# Designing a nanobody against a HicA family toxin

The target is a HicA family addiction module toxin from the Patescibacteria group.

Target sequence (possibly one domain): MTRLPAITHREVIKAARKLGFLKDHQRGSHLVMRNPQNKLRVVIPIHAGRTLKKGTLKGILQDLEISTKDFVKLLKTKK

Starting nanobody (numbered sequentially, not by an antibody scheme): QVQLQESGGGLVQAGGSLRLSCAKSGRDVKFLRVGWFRQAPGKEREFVAAIILIIDSTNYADSVKGRFTILRDKGMNTAYLQMNSLEPEDTAVYYCAASWRFTKPRTAYGFWGQGTQVTVSS

This is the structural model for those sequences.
Amino acid sequence: MTRLPAITHREVIKAARKLGFLKDHQRGSHLVMRNPQNKLRVVIPIHAGRTLKKGTLKGILQDLEISTKDFVKLLKTKK
Amino acid sequence: QVQLQESGGGLVQAGGSLRLSCAKSGRDVKFLRVGWFRQAPGKEREFVAAIILIIDSTNYADSVKGRFTILRDKGMNTAYLQMNSLEPEDTAVYYCAASWRFTKPRTAYGFWGQGTQVTVSS
Repeated sequence: MTRLPAITHREVIKAARKLGFLKDHQRGSHLVMRNPQNKLRVVIPIHAGRTLKKGTLKGILQDLEISTKDFVKLLKTKK
Repeated sequence: QVQLQESGGGLVQAGGSLRLSCAKSGRDVKFLRVGWFRQAPGKEREFVAAIILIIDSTNYADSVKGRFTILRDKGMNTAYLQMNSLEPEDTAVYYCAASWRFTKPRTAYGFWGQGTQVTVSS
């Protein structure tokens, strides 16, 4: 079982961009990203200097439709 | 519209090798997963191999492990299927499939090719 790493919103945004998500708009402290091809949507809390809570991160990974295992691999890709 | 077209099929002796290619044409759609499936006469279509392109994660049906290799085709944003040590039981129509979604390497493919015949004689 792959453990979720401590992750900031910036790292999640990078991963989402690798999956084809683009910034759509921001409402308060929440960024909405959308994938224009497959129409998926994710909401990412923006909290400077803090890591995301594990429950929040799990929900985001579900919306990105990526497993924890594959997400960890994705973080390590060069692009 | 996006079209997928397989090539590289044909007749080969048992123990031989073939490499299947998958060409993408039409709209520039970025695939995240590519899979190969096959269907023998009188049987249901079955999963053969898949690759999640950006992370190079591969998945194989047990019946082909060690003999078949799926390889990324960066130029086409698809994948080759290298088939070695072919057996008569590998005889089938082989289909390239692709998805713009990340999950479930064996299922949920929205883009399909027309198929290419592979026949392995004894």

Every structure and binding outcome here is a computed prediction, with no affinity measurement behind it.

## Round 1: p.Ile54Leu and p.Thr103Val

The template, meaning the best design so far, is the starting nanobody. Its Ile54, in CDR2, rests against target Lys18 and Leu74, and its Thr103, in CDR3, against target Glu65. What is your verdict on these swaps: tighter, looser or the same binding?

Prediction: About the same, so the template stays.

Leu54 trades target Lys18 for Leu19 and keeps Leu74, while Val103 still meets Glu65. The swaps could each be neutral, or they could cancel out.

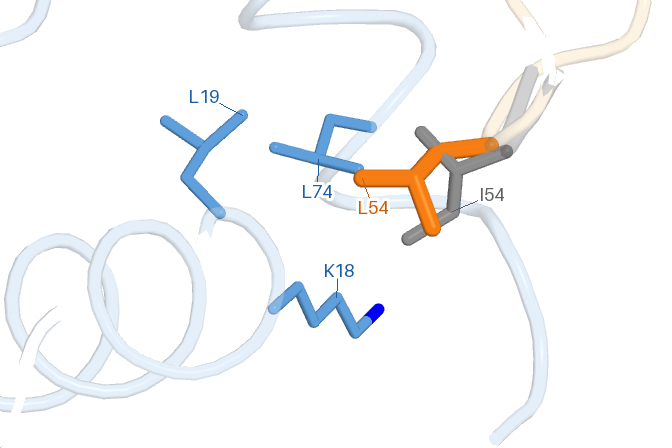
Swap p.Ile54Leu beside target Lys18, Leu19 and Leu74, with the old side chain gray, the new one orange and target residues blue. Only one of the repeated predictions is pictured each time, with dashes for its possible hydrogen bonds; some don't hold up in repeat predictions, and the text doesn't count them.

## Round 2: p.Ile55Lys

Binder Ile55, in CDR2, lies against Asp70, Lys73 and Leu74 on a target helix. Does lysine here tend to improve or spoil binding?

Prediction: It tends to spoil it badly, and the swap is dropped.

No reliable binding arrangement emerges. Lysine might have paired with target Asp70, but it probably sacrifices snug hydrophobic contact and brings a positive charge close to Lys73.

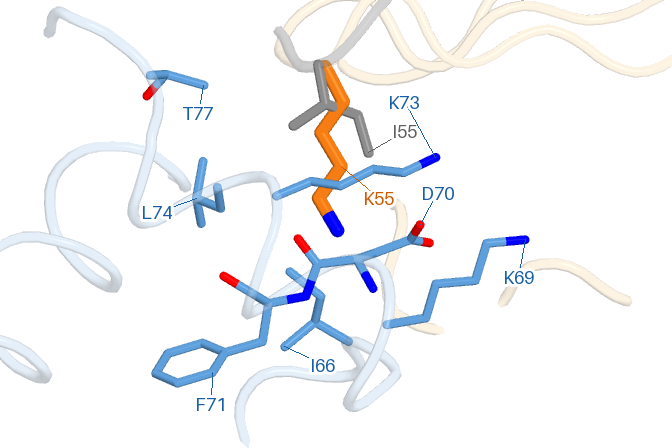
Swap p.Ile55Lys laid onto the template's pose, near target Asp70, Lys73 and Leu74.

## Round 3: p.Arg101Ser

Binder Arg101, in CDR3, forms a salt bridge with target Glu65. Would the serine variant be a stronger or weaker candidate?

Prediction: Much weaker, it seems, so Arg101 stays.

The variant cannot be placed on the target with confidence. Serine is short and uncharged, so losing the salt bridge is the likely cause.

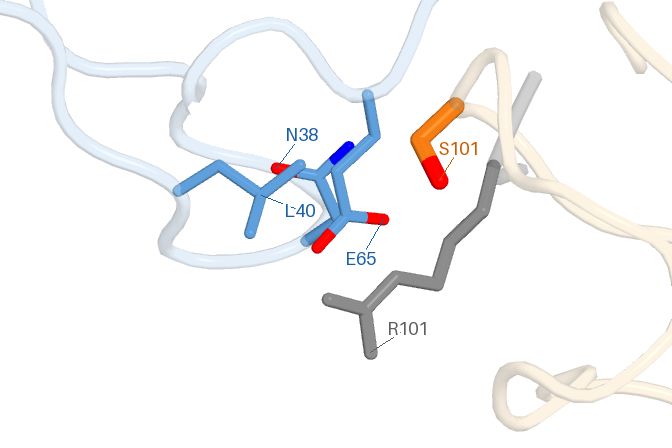
Swap p.Arg101Ser with target Asn38, Leu40 and Glu65.

## Round 4: p.Ile55Arg

Arginine now replaces binder Ile55, the neighbor of target Asp70, Lys73 and Leu74. How does this variant stack up against the template on binding?

Prediction: Far behind it, and the template is unchanged.

As with lysine, the model finds no convincing complex. Together, these swaps suggest that the site favors a compact hydrophobic group over a long, positive one, despite the nearby acid.

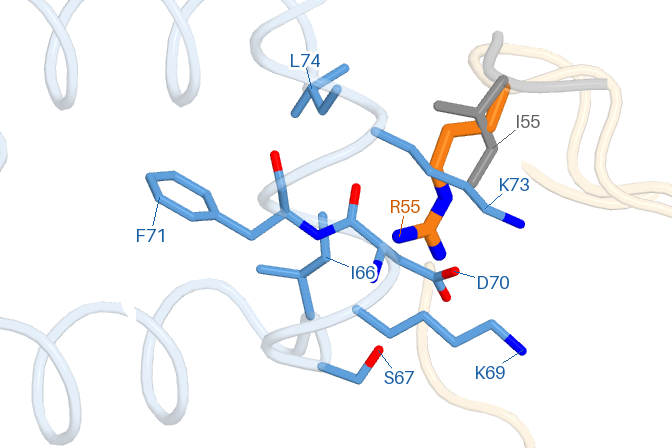
Swap p.Ile55Arg laid onto the template's pose, near target Asp70, Lys73 and Leu74.

## Round 5: p.Ile54Trp and p.Phe102Gln

Binder Ile54 touches target Lys18 and Leu74, while Phe102, in CDR3, covers target Leu19, Ile66 and Asp70. What do these swaps do to affinity?

Prediction: They reduce it sharply, and neither is kept.

The variant's position on the target is uncertain. Tryptophan may be too bulky, and glutamine too polar for a largely hydrophobic patch. Either could be responsible.

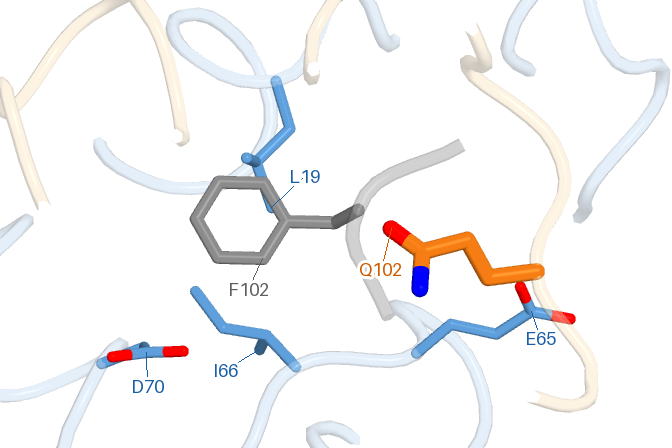
Swap p.Phe102Gln laid onto the template's pose, near target Leu19, Glu65, Ile66 and Asp70.

## Round 6: p.Trp100Phe

Binder Trp100, in CDR3, leans on target loop residues Gln37 and Asn38, and its backbone hydrogen-bonds to Asn38. With phenylalanine here, does the binder hold on any differently?

Prediction: Not really, so the template stays.

Phe100 preserves these interactions. Binder Val29, Leu32 and Arg101 gain contact with target Gln37, Leu19 and Leu40, respectively, while binder Lys30 loses its backbone hydrogen bond to Gln37. Tryptophan's larger ring system appears dispensable.

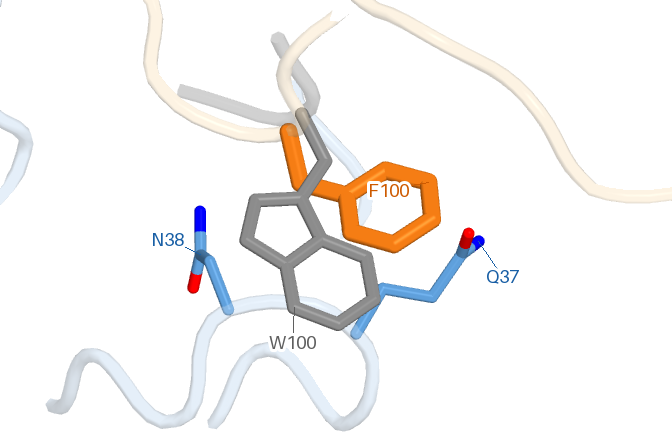
Swap p.Trp100Phe with target Gln37 and Asn38.

## Round 7: p.Ile54Leu

This time leucine alone replaces binder Ile54, which touches target Lys18 and Leu74. Your verdict: tighter, looser or the same?

Prediction: Tighter, and this variant becomes the template.

Leu54 settles against target Leu19 and Leu74, and binder Lys30 gains a hydrogen bond to the backbone of target Lys18. Branching farther from the backbone may help leucine fit this hydrophobic surface. In hindsight, p.Thr103Val probably cancelled the gain in round 1, perhaps by removing a hydroxyl beside target Glu65.

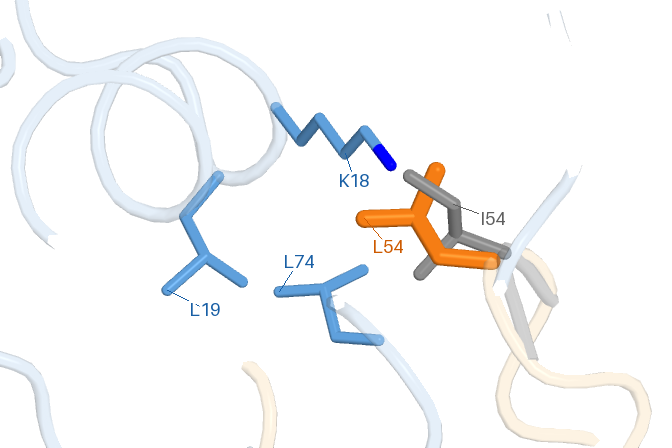
Swap p.Ile54Leu with target Lys18, Leu19 and Leu74.

## Round 8: p.Ile52Thr, p.Trp100Tyr and p.Arg101Glu

Binder Ile52, in CDR2, only grazes target Asp70. Trp100 contacts target Gln37 and Asn38, and Arg101 pairs with target Glu65. Does this combination tend to improve or spoil binding?

Prediction: It tends to spoil it severely, and all three swaps are discarded.

No dependable complex is found. The charge reversal is the leading suspect, since it replaces attraction to target Glu65 with repulsion, though the other swaps may contribute.

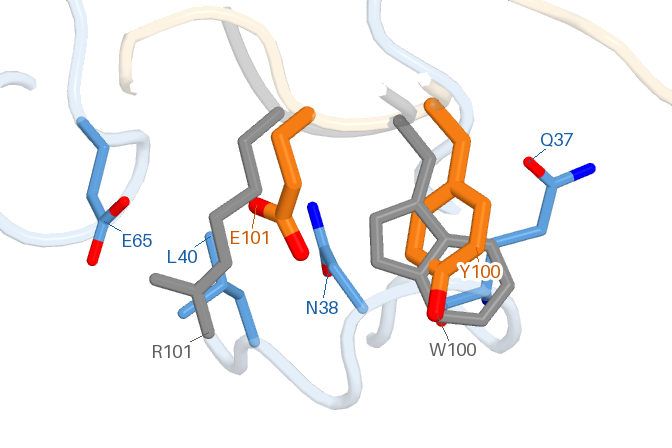
Swaps p.Trp100Tyr and p.Arg101Glu with target Gln37, Asn38, Leu40 and Glu65.

## Round 9: p.Trp100Leu

Binder Trp100 lies along target Gln37 and Asn38, with its backbone bonded to Asn38. Would leucine make a stronger or weaker candidate?

Prediction: Stronger, it seems, and Leu100 joins the template.

Leucine keeps the Gln37 contact and the backbone hydrogen bond but no longer presses against Asn38. Binder Arg101 now also nestles against target Glu65. A less bulky side chain may let CDR3 seat better, and an aromatic ring seems unnecessary.

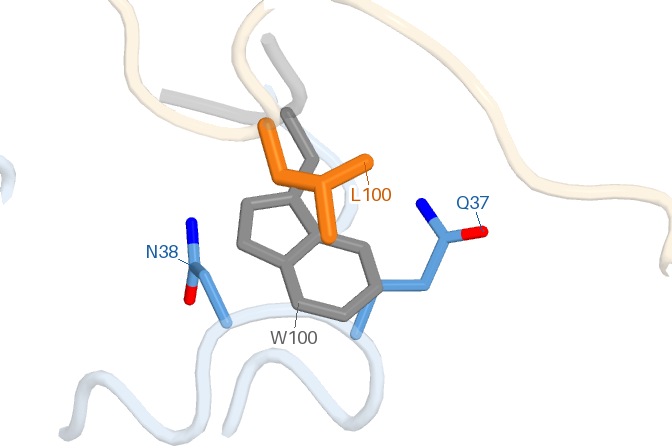
Swap p.Trp100Leu with target Gln37 and Asn38.

## Round 10: p.Leu54Ser, p.Leu100Val and p.Thr103Ile

Binder Leu54 touches target Leu19 and Leu74. Leu100 meets target Gln37 and bonds to Asn38 through its backbone, while Thr103 meets target Glu65. How does the variant compare with the template on binding?

Prediction: It falls far behind and is set aside.

The model cannot settle on a bound arrangement. Serine plausibly strips away hydrophobic contact, valine shortens the reach toward Gln37, and isoleucine removes a hydroxyl beside an acid. Their individual effects cannot be separated.

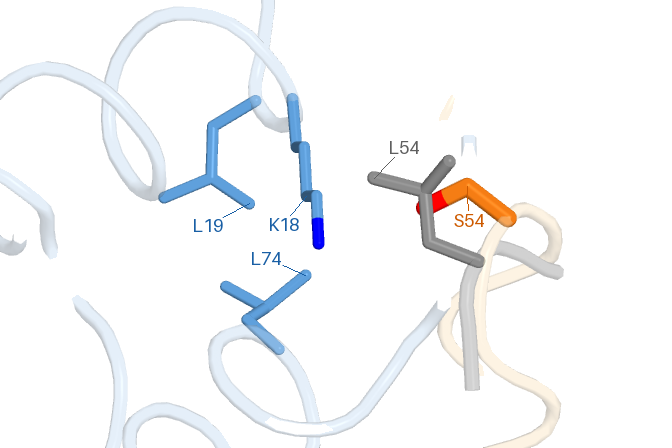
Swap p.Leu54Ser with target Lys18, Leu19 and Leu74.

## Round 11: p.Lys30Ser and p.Phe102Tyr

Binder Lys30, in CDR1, hydrogen-bonds to the backbone of target Lys18 and, through its own backbone, to target Gln37. Phe102 covers target Leu19, Ile66 and Asp70. What happens to affinity?

Prediction: It drops steeply, so the template stands.

Ser30 keeps only the Gln37 bond. Tyr102 touches the same residues as phenylalanine, and binder Arg101 loses its close fit against target Glu65. Serine's short reach or a poorly accommodated tyrosine hydroxyl could contribute, but these modest contact changes do not fully explain so large a drop.

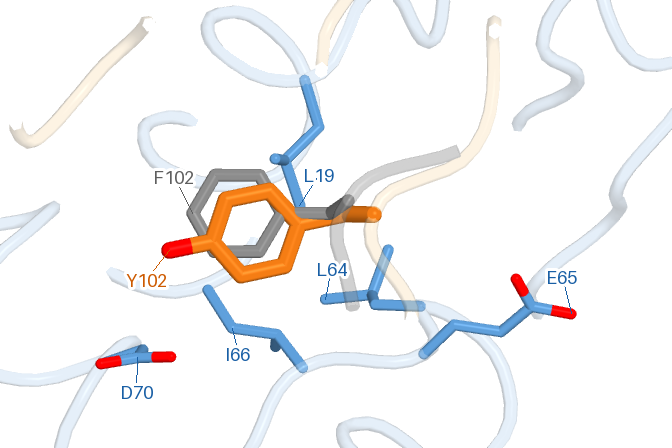
Swap p.Phe102Tyr with target Leu19, Leu64, Glu65, Ile66 and Asp70.

## Round 12: p.Phe102Leu and p.Thr103Ser

Binder Phe102 spans target Leu19, Ile66 and Asp70, and Thr103 rests on target Glu65. With both side chains smaller, does the binder hold on any differently?

Prediction: Yes, it holds on better, and both swaps enter the template.

Leu102 touches only target Ile66, while Ser103 stays against Glu65 and adds a hydrogen bond to it. Binder Arg101 shifts its close contact from target Glu65 to Asn38, keeping the salt bridge. The new bond or reduced crowding may help, but neither swap can claim the credit alone.

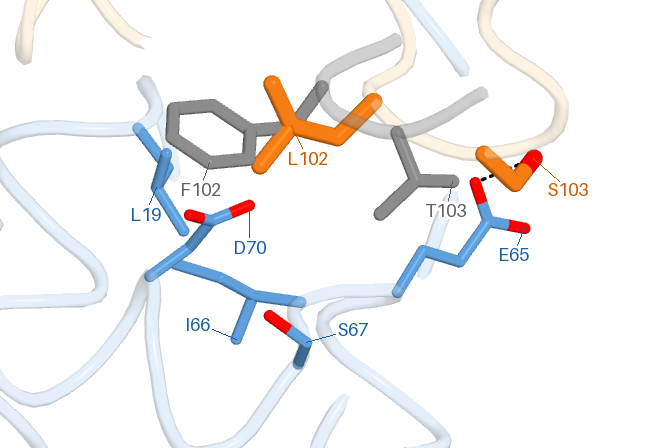
Swaps p.Phe102Leu and p.Thr103Ser with target Leu19, Glu65, Ile66 and Asp70.

## Round 13: p.Arg101Asn and p.Ser103Arg

Binder Arg101 touches target Asn38 and forms the salt bridge with Glu65, to which Ser103 hydrogen-bonds. What is the verdict on relocating the arginine: tighter, looser or the same?

Prediction: Much looser, and neither swap is retained.

Asn101 keeps only the Asn38 contact. Arg103 lies against target Glu65 and takes over the salt bridge, while binder Leu32 loses touch with target Leu19. The charge pair alone seems insufficient, so its geometry probably matters.

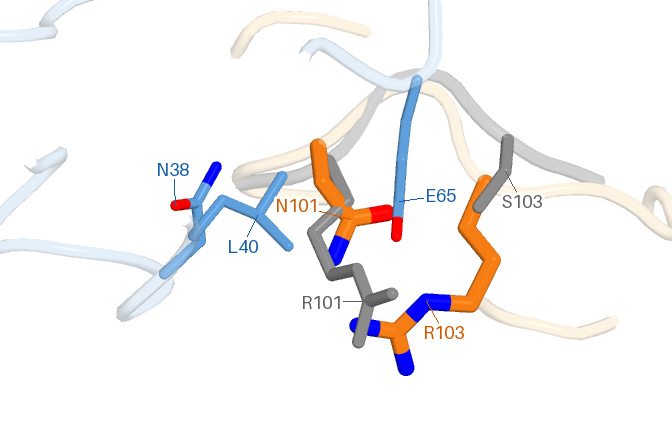
Swaps p.Arg101Asn and p.Ser103Arg with target Asn38, Leu40 and Glu65.

## Round 14: p.Leu32Met and p.Ser57Arg

Binder Leu32, in CDR1, touches target Leu19. Ser57, in CDR2, just brushes target Asp70 and Lys73. Do these swaps tend to improve or spoil binding?

Prediction: They tend to spoil it, so the template is unchanged.

Met32 still meets Leu19, Arg57 lies against Asp70 in a new salt bridge, and binder Lys30 regains a bond to the backbone of target Lys18. These contacts do not explain the decline. Repulsion from target Lys73 or the cost of ordering flexible side chains might.

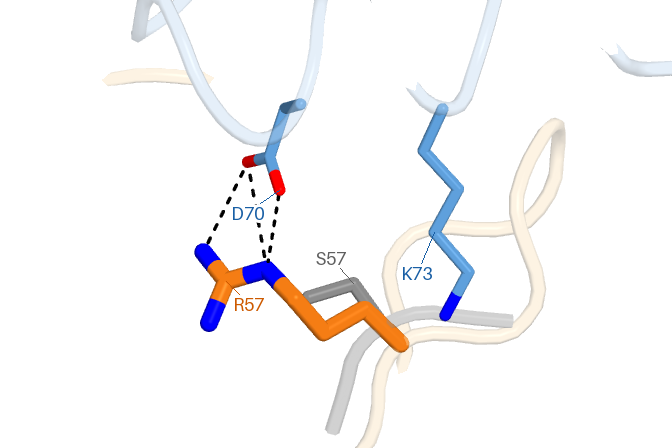
Swap p.Ser57Arg with target Asp70 and Lys73.

## Round 15: p.Lys30Arg

In the current template, binder Lys30 bonds only to target Gln37, through its own backbone. Would arginine make a stronger or weaker candidate?

Prediction: Neither; it seems equivalent, and Lys30 stays.

Arg30 keeps that bond and adds one to the backbone of target Lys18. An exposed hydrogen bond may gain little because it competes with water.

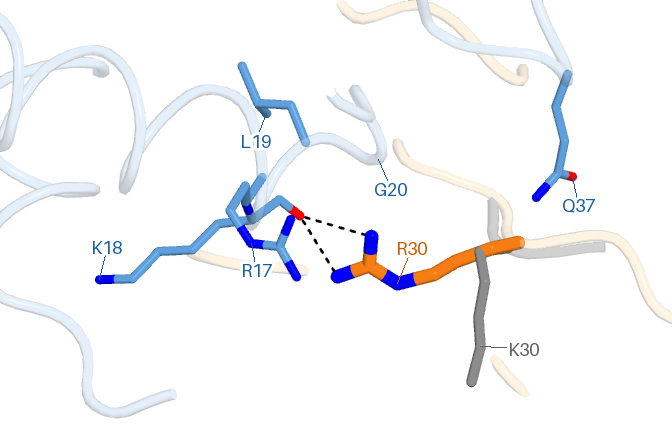
Swap p.Lys30Arg with target Arg17, Lys18, Leu19, Gly20 and Gln37.

## Round 16: p.Lys30Gln, p.Val34Met and p.Gly110Ile

Binder Lys30 has its backbone bond to target Gln37. Neither Val34, in CDR1, nor Gly110, in CDR3, touches the target consistently. How does this variant stack up against the template on binding?

Prediction: Ahead of it, and all three swaps are carried forward.

Gln30 keeps the Gln37 bond and reaches the backbone of target Lys18, while binder Ser103 loses its hydrogen bond to target Glu65. Met34 and Ile110 make no lasting target contact. Arginine reached Lys18 without benefit, so that bond is an incomplete explanation. Removing positive charge near Lys18 could help, as could changes in loop shape from the other swaps.

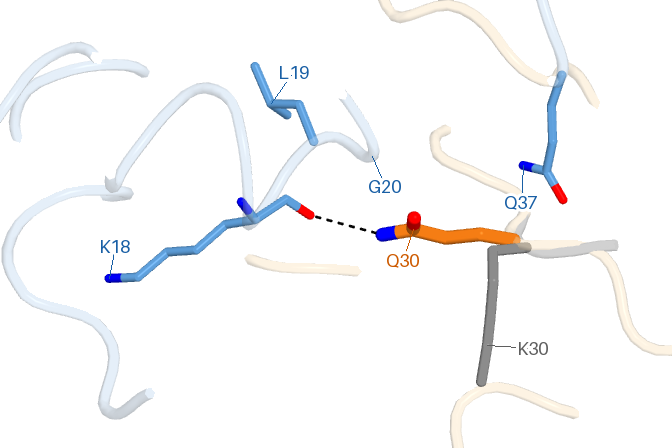
Swap p.Lys30Gln with target Lys18, Leu19, Gly20 and Gln37.

## Round 17: p.Asp28Pro

Binder Asp28, in CDR1, only skims target Gln37. What does proline here do to affinity?

Prediction: It leaves it about the same, and the swap is not adopted.

Pro28 is just as peripheral, which probably explains why losing the charge and stiffening the backbone matter little.

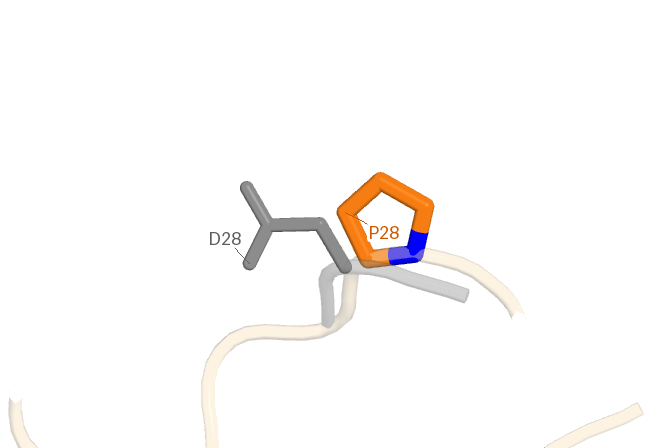
Swap p.Asp28Pro, with no target residue close enough to be drawn.

## The final design

The best design is the template from round 16, predicted to bind far better than the start and with a confidently modelled interface. It carries p.Lys30Gln, p.Val34Met, p.Ile54Leu, p.Trp100Leu, p.Phe102Leu, p.Thr103Ser and p.Gly110Ile.

Final sequence: QVQLQESGGGLVQAGGSLRLSCAKSGRDVQFLRMGWFRQAPGKEREFVAAIILLIDSTNYADSVKGRFTILRDKGMNTAYLQMNSLEPEDTAVYYCAASLRLSKPRTAYIFWGQGTQVTVSS

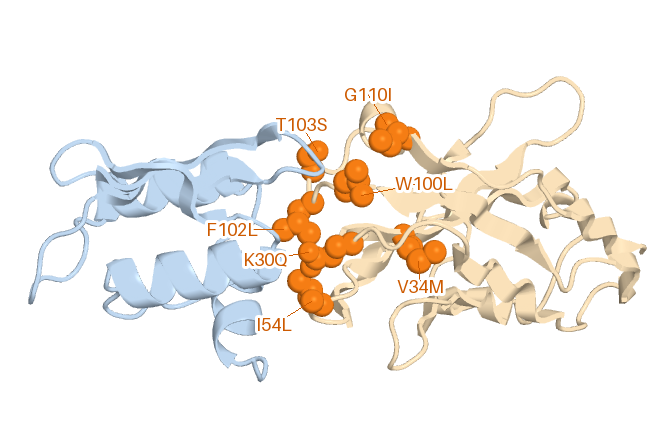
The final complex, with the target pale blue, the binder pale orange and side chains that differ from the start as orange spheres.

## What this target wants from a binder

The predictions favor medium-sized aliphatic side chains over the target's hydrophobic surface. In the final model, binder Leu32, Leu54 and Leu102 converge on target Leu19, with Leu54 also reaching Leu74 and Leu102 reaching Glu65 and Ile66. Binder Ile55 lies against target Asp70, Lys73 and Leu74.

Around that core, they favor arginine at binder position 101, paired with target Glu65, and a small hydroxyl-bearing residue at 103. Binder Leu100 suits the target's Gln37–Asn38 loop, Gln30 links target Gln37 and the Lys18 backbone, and Ser57 hydrogen-bonds to target Asp70. The support for Gln30, Leu102 and Ser103 comes only from combined swaps.

The predictions argue most clearly against putting lysine or arginine at binder position 55 and against removing Arg101. More tentatively, they disfavor tryptophan or serine at 54, polar groups at 102, hydrophobic replacements at 103 and arginine at 57. An extra hydrogen bond or salt bridge does not by itself ensure better predicted binding.